# Mutations in a minibinder against a Burkholderiales metal-binding protein

The target is a metal-binding protein from Burkholderiales.

Target sequence: MNKLNELAPPSSTPLVDSIKKLRTLLSCFLLASVAYTASAQGNPVAEVWKDPSCGCCEDWVHHMEEAGFKVKIHNDGNEEARKKLLVPVKYGSCHTAKIGNYVVEGHVPAADIKRMLKEKPTARGLTAPGMPIGSPGMDGPAFAGQKAAYDVLLIKNDGSTAVYQSYR

Starting minibinder: QKKLSKEEREEKMEEALEEMVDYLKNEKGWSDEEVQKKVNIYDRIKGPISKIFDEKLYENPEDFSYFEYLKTTLGVN

Backbone model:
């Protein structure tokens, strides 16, 4: 009976346990470092002009806040801001934003805005013209899951546009 | 071209809505229930749409179609 118990291999030694703890701590530190580096990049403040009673504009502001933007709201309409930020009327919408050095007109998804801020194109900004059903802020319960196809357009410095992202 | 009054604009929008309803029922063959879903969405957004209509009409009154704009906005082409 005693010899069989003595043949059981030891599961670990103090040195092996220390090495395992060190590897575990290094793995946790590396994961924490990745998380910190991802959260270290802040977004510019999104400065938004809208009418005081625009519900879909407020819902888009909420979408931007959920995406990590701080928002400053001007409840005095967006016509003057659109003109000053050089958005052609053809490409206008119910609200206008200034985000960093870019204009963002209408219900542009935050993901496209973040990609623009990373890529830093030479352009005025982005527009989702009109109010496409299913775009951010046009997708609450009242829309019953309905969606329109739409494009997000890059507004070039000469006022012409190119497709930046399509939604189908 | 002068800007439309609020009343004139509301009339143009109601005409466009009626044209869209007729199109969906009589050209696309939609049921009353399907059409009513689009009407409910229009009622939700007609305030902001009215503003966009004013701006577009003011810039290009001869080339603007309320009906075509509404069809595109609601995704019912």
């Amino acid at each position: 009976m005693n010899k069989l118990n003595e043949l059981a291999p030891p599961s670990s030694t103090p040195l092996v346990d220390s090495i395992k703890k060190l590897r575990t701590l290094l793995s946790c530190f590396l994961l924490a470092s990745v998380a910190y580096t991802a959260s270290a990049q802040g977004n510019p403040v999104a400065e938004v002009w809208k009418d005081p009673s625009c519900g879909c504009c407020e819902d888009w502001v909420h979408h931007m806040e959920e995406a990590g933007f701080k928002v400053k709201i001007h409840n005095d309409g967006n016509e003057e801001a659109r003109k000053k930020l050089l958005v052609p009327v053809k490409y206008g919408s119910c609200h206008t934003a200034k985000i960093g050095n870019y204009v963002v007109e209408g219900h542009v998804p935050a993901a496209d805005i973040k990609r623009m801020l990373k890529e830093k194109p030479t352009a005025r900004g982005l527009t989702a013209p009109g109010m496409p059903i299913g775009s951010p802020g046009m997708d609450g319960p009242a829309f019953a899951g309905q969606k329109a196809a739409y494009d997000v357009l890059l507004i070039k410095n000469d006022g012409s546009t190119a497709v930046y992202q399509s939604y189908r | 071209q002068k800007k439309l009054s609020k009343e004139e604009r509301e009339e143009k929008m109601e005409e466009a809505l009626e044209e869209m309803v007729d199109y969906l029922k009589n050209e696309k063959g939609w049921s009353d229930e399907e059409v009513q879903k689009k009407v409910n969405i229009y009622d939700r957004i007609k305030g902001p749409i009215s503003k966009i209509f004013d701006e577009k009409l003011y810039e290009n009154p001869e080339d603007f179609s309320y009906f075509e704009y509404l069809k595109t906005t609601l995704g019912v082409n």

All structures and binding effects described here come from computational prediction, not from measurement.

## Lysine 38 to arginine

The first variant changes lysine 38 to arginine in the binder's second helix, where the lysine packs against and hydrogen-bonds to target Gln146. The mutation is predicted to be neutral, and the starting design remains the current lead. Arg38 makes the same contacts, suggesting that either long hydrogen-bond donor serves.

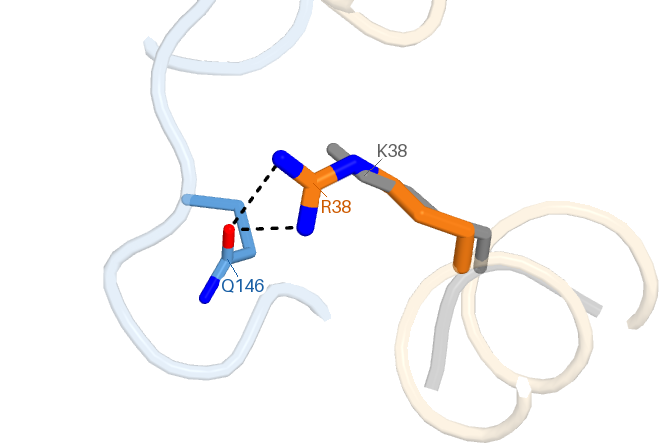
Lysine 38 to arginine beside target Gln146, with the old side chain gray, the new one orange and target residues blue. The close-ups each come from a single predicted structure, whose polar contacts are dashed; only those that persist from model to model count as bonds in the text.

## Isoleucine 49 to glutamine

On the same helix, Ile49 only grazes target Met131. Changing it to glutamine is expected to reduce affinity. No reliable binding pose emerges, perhaps because a polar amide is a poor neighbor for the nonpolar methionine.

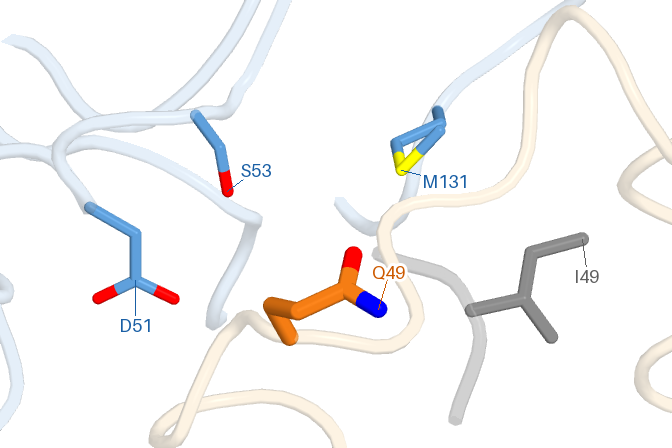
Isoleucine 49 to glutamine, overlaid on the earlier design's pose, with target Asp51, Ser53 and Met131.

## Proline 48 to isoleucine

Binder Pro48 rests against target Cys56 and Met131. With isoleucine in its place, predicted binding is reduced and the binder's placement becomes uncertain. Both residues are nonpolar, so proline's compact ring or its effect on the helix backbone may be what matters.

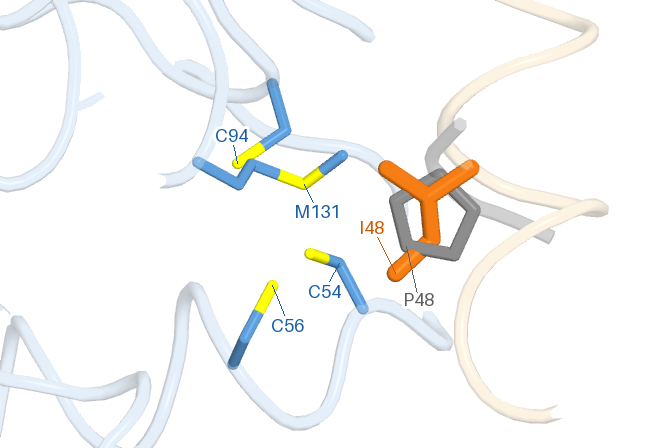
Proline 48 to isoleucine, with target Cys54, Cys56, Cys94 and Met131.

## Isoleucine 45 to valine

This variant changes binder isoleucine 45, which contacts target Met131, Met138 and Phe143, to valine. The mutation is predicted to be deleterious and leaves no dependable pose. One carbon shorter, valine probably fills this hydrophobic patch less completely.

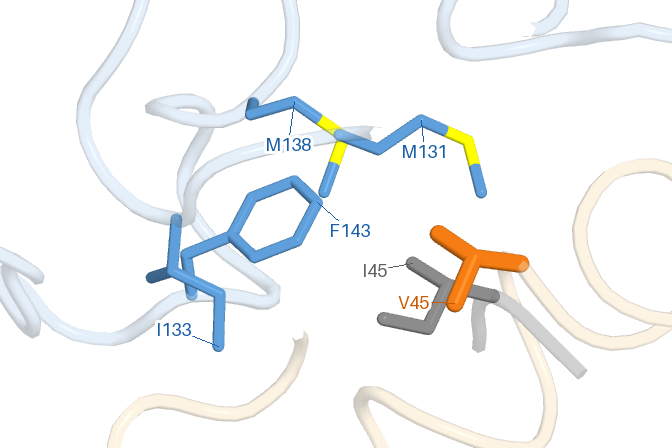
Isoleucine 45 to valine, with target Met131, Ile133, Met138 and Phe143.

## Lysine 56 to arginine and glutamate 59 to histidine

Two second-helix residues change together: lysine 56 to arginine and glutamate 59 to histidine. Lys56 hydrogen-bonds to the backbone of target Lys90, while Glu59 lies against target Val89. The pair is predicted to boost binding, and this variant becomes the current lead.

Arg56 keeps the hydrogen bond and adds packing on target Val89 and Lys90, and His59 retains the Val89 contact. Elsewhere, binder Leu74 loses touch with target Ile133. Arginine's broader surface or the removal of a negative charge beside the valine could help, but neither mutation is tested alone.

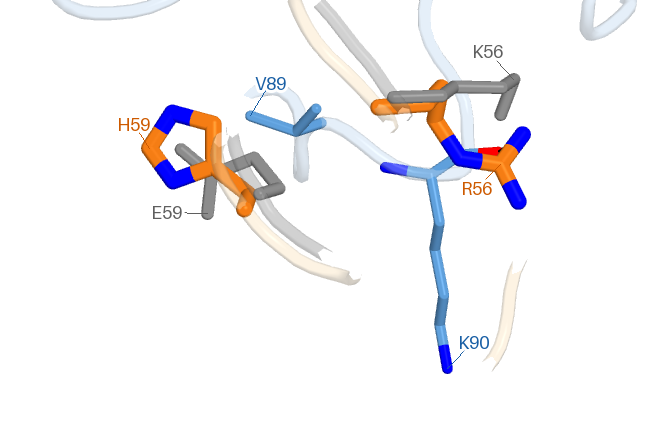
Lysine 56 to arginine and glutamate 59 to histidine, with target Val89 and Lys90.

## Lysine 51 to threonine

In the current lead, binder Lys51 forms a salt bridge with target Asp51 and a hydrogen bond with target Asn78. Mutating it to threonine is predicted to diminish binding. Thr51 holds no consistent target contact, although binder Pro48 picks up target Cys56. Threonine likely lacks the reach and charge to replace the lysine.

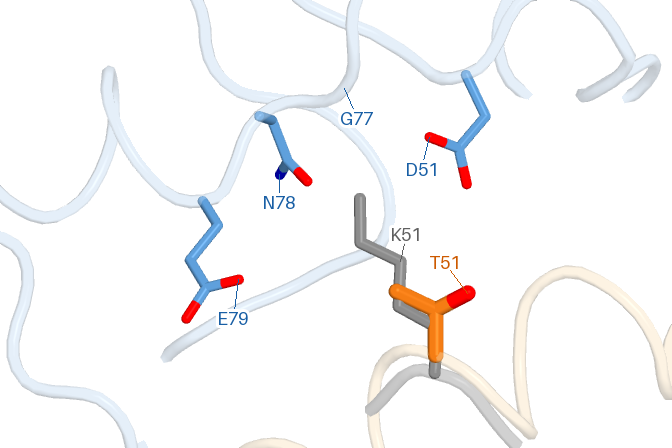
Lysine 51 to threonine, with target Asp51, Gly77, Asn78 and Glu79.

## Isoleucine 52 to arginine

Binder Ile52 sits against target Ser93, Gly130 and Met131. Replacing it with arginine is expected to reduce affinity sharply. The complex has no trustworthy pose, plausibly because a large, charged group cannot be buried against these uncharged residues.

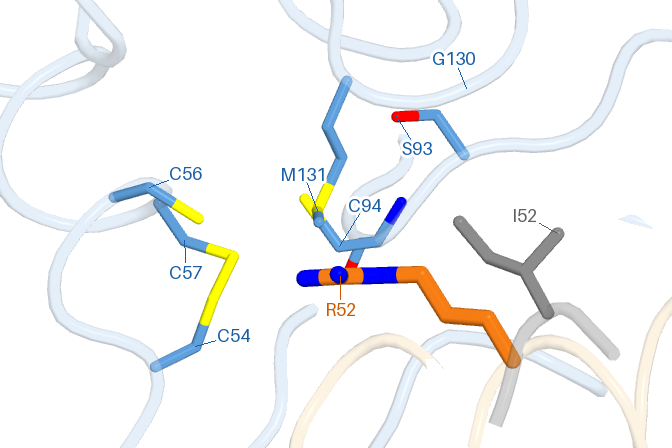
Isoleucine 52 to arginine, overlaid on the earlier design's pose, with target residues including Ser93, Cys94, Gly130 and Met131.

## Isoleucine 52 to lysine

The next variant changes isoleucine 52 to lysine, at the same site facing target Ser93, Gly130 and Met131. Predicted binding is greatly reduced, again without a settled pose. Lysine is slimmer than arginine, but its length and charge probably pose the same problem.

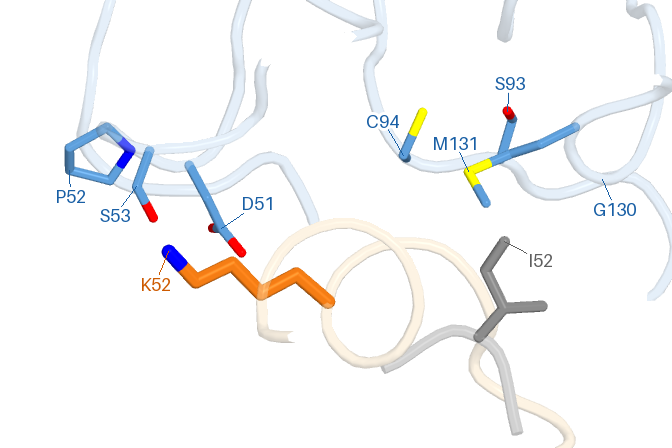
Isoleucine 52 to lysine, overlaid on the earlier design's pose, with target residues including Asp51, Ser93, Gly130 and Met131.

## Isoleucine 41 to glutamine

Earlier in the second helix, Ile41 packs against target Ile133 and Phe143. Its mutation to glutamine is predicted to be strongly deleterious, and the binder cannot be placed with confidence. An amide between two hydrophobic residues would presumably give up water without finding hydrogen-bond partners.

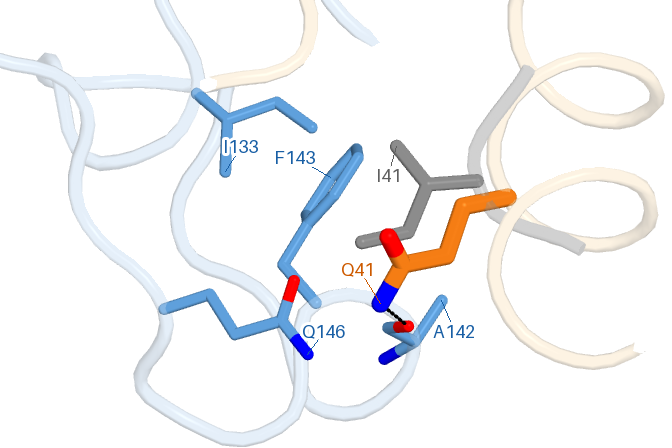
Isoleucine 41 to glutamine, with target Ile133, Ala142, Phe143 and Gln146.

## Lysine 37 to asparagine

Binder Lys37 makes only marginal contact with target Gln146. Changing it to asparagine is predicted to diminish binding markedly, with no reliable pose. So slight a contact does not explain the loss, though asparagine's low helix propensity may contribute.

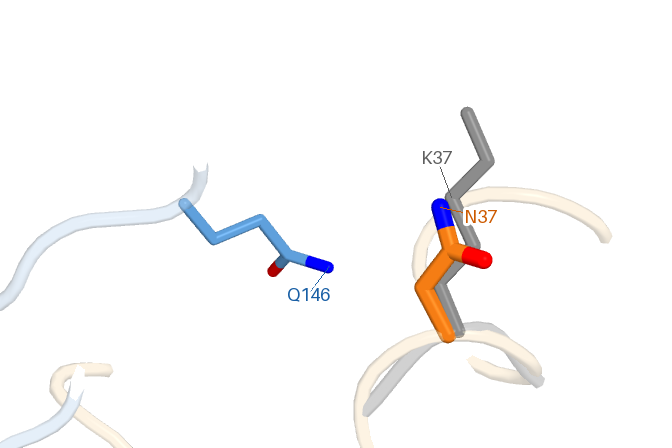
Lysine 37 to asparagine, overlaid on the earlier design's pose, with target Gln146.

## Isoleucine 49 to leucine

This variant changes binder isoleucine 49, at the fringe of target Met131, to leucine. The mutation is expected to enhance affinity substantially and is carried into the current lead. Leu49 packs directly on Met131. Unlike glutamine, leucine keeps the position nonpolar, and its branching farther from the backbone may suit both the methionine and the helix.

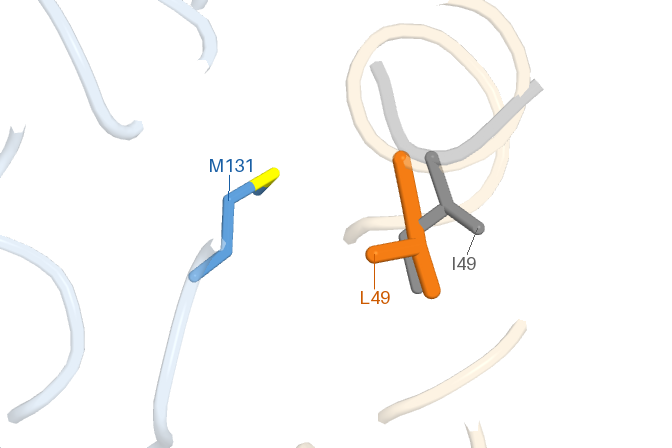
Isoleucine 49 to leucine, with target Met131.

## Leucine 57 to aspartate

Leu57, in the binder's second helix, has no persistent contact with the target. Mutating it to aspartate is predicted to be beneficial, and the variant takes over as the current lead.

Asp57 makes no lasting contact either, but the interface shifts. Binder Pro48 gains packing on target Cys56, and Thr73 in the binder's third helix gains a hydrogen bond to the backbone of target Gly130. Binder Leu49 loses its packing on Met131, as does Ile52 on Gly130. The effect appears indirect, and these exchanges do not clearly account for it.

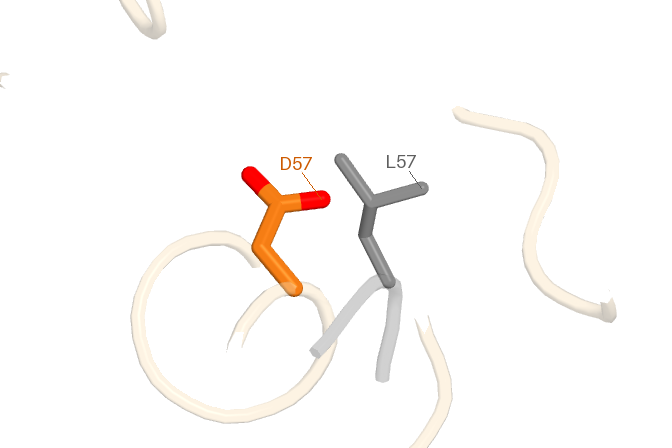
Leucine 57 to aspartate, with no target residue near enough to be drawn.

## Isoleucine 52 to leucine

Binder Ile52 now contacts target Ser93 and Met131. When it is changed to leucine, predicted binding is much reduced.

Leu52 keeps both contacts and adds target Gly130, and binder Leu49 regains Met131. However, binder Tyr69 loses its packing on Gly130, and Thr73 loses its hydrogen bonds to the backbone of target Gly130 and Ile133. Leucine's shape may displace the third helix. Together with the arginine and lysine variants, this suggests that the site needs a close fit as well as a nonpolar group.

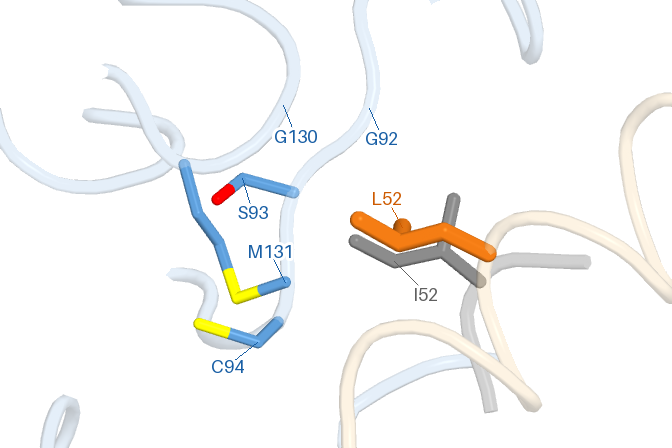
Isoleucine 52 to leucine, with target Gly92, Ser93, Cys94, Gly130 and Met131.

## Proline 48 to aspartate and isoleucine 52 to leucine

This variant combines proline 48 to aspartate with isoleucine 52 to leucine. In the current lead, Pro48 touches target Cys54, Cys56 and Met131, and Ile52 touches target Ser93 and Met131. The combination is expected to reduce affinity.

Asp48 keeps Cys54 and Met131 but loses Cys56. Leu52 again adds target Gly130, while binder Thr73 loses its hydrogen bond there. The loss of these two contacts may underlie the result.

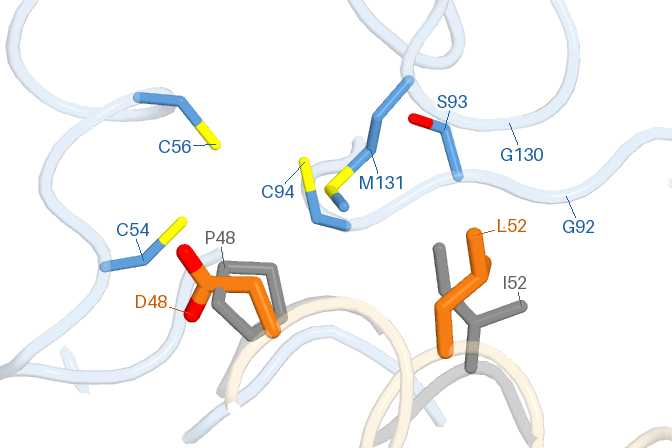
Proline 48 to aspartate and isoleucine 52 to leucine, with target residues including Cys54, Cys56, Ser93, Gly130 and Met131.

## Proline 48 to aspartate

Here proline 48 to aspartate is applied alone, at the site contacting target Cys54, Cys56 and Met131. It is predicted to be highly deleterious.

Asp48 retains only Cys54, and new hydrogen bonds from binder Arg56 to the backbone of target Val89 and Gly92 evidently do not compensate. As with isoleucine, proline's shape may be missed, and a carboxylate probably suits these sulfur-containing residues poorly. The contacts do not fully explain why the double mutant fares less badly than either single mutant.

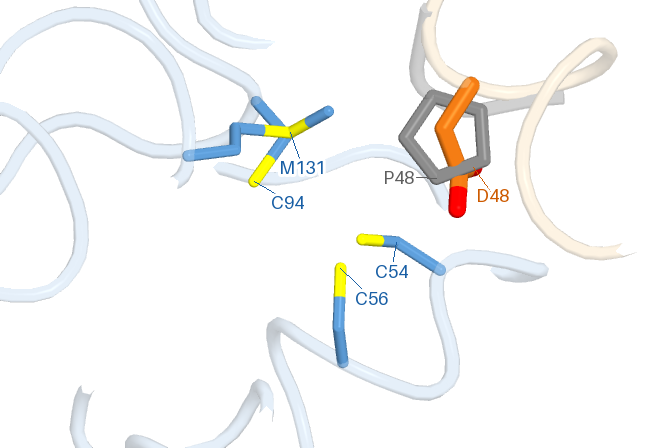
Proline 48 to aspartate, with target Cys54, Cys56, Cys94 and Met131.

## Final design

The best design carries isoleucine 49 to leucine, lysine 56 to arginine, leucine 57 to aspartate and glutamate 59 to histidine. Its predicted binding is greatly improved over the start, and its interface is modelled with confidence.

Final sequence: QKKLSKEEREEKMEEALEEMVDYLKNEKGWSDEEVQKKVNIYDRIKGPLSKIFDERDYHNPEDFSYFEYLKTTLGVN

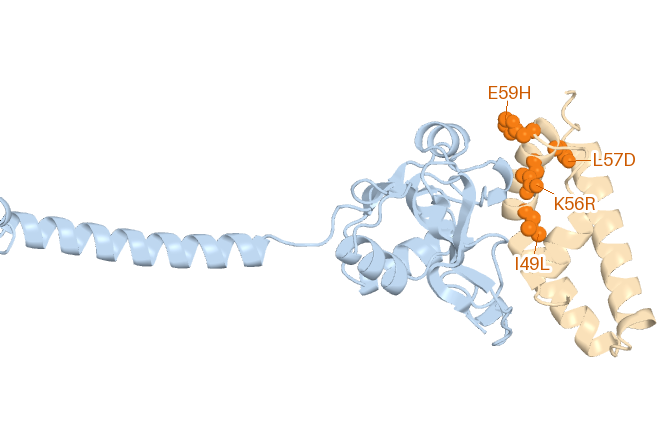
The final complex, with the target pale blue, the binder pale orange and side chains that differ from the start as orange spheres.

## What the predictions favor

The predictions favor a closely fitted nonpolar core on the binder's second helix. Ile41 and Ile45 cover target Ile133, Met138 and Phe143, Pro48 meets target Cys54, Cys56 and Met131, and Ile52 fits against target Ser93 and Met131. Leucine is preferred at binder position 49, although its packing does not persist in the final model.

Around this core, they favor long, basic side chains: lysine or arginine at binder position 38 for target Gln146, Lys51 for target Asp51, and Arg56, together with His59, for target Val89 and Lys90. Binder Lys37 and Asp57 are also favored, for unclear reasons. Binder Glu55 forms a salt bridge with target Arg82, while Tyr69 and Thr73 hold the target loop from Gly130 to Ile133, though none of these three is mutated.

The changes to avoid are polar or charged residues in the core, shorter side chains at binder positions 37, 45 and 51, and even nonpolar changes of shape at positions 48 and 52.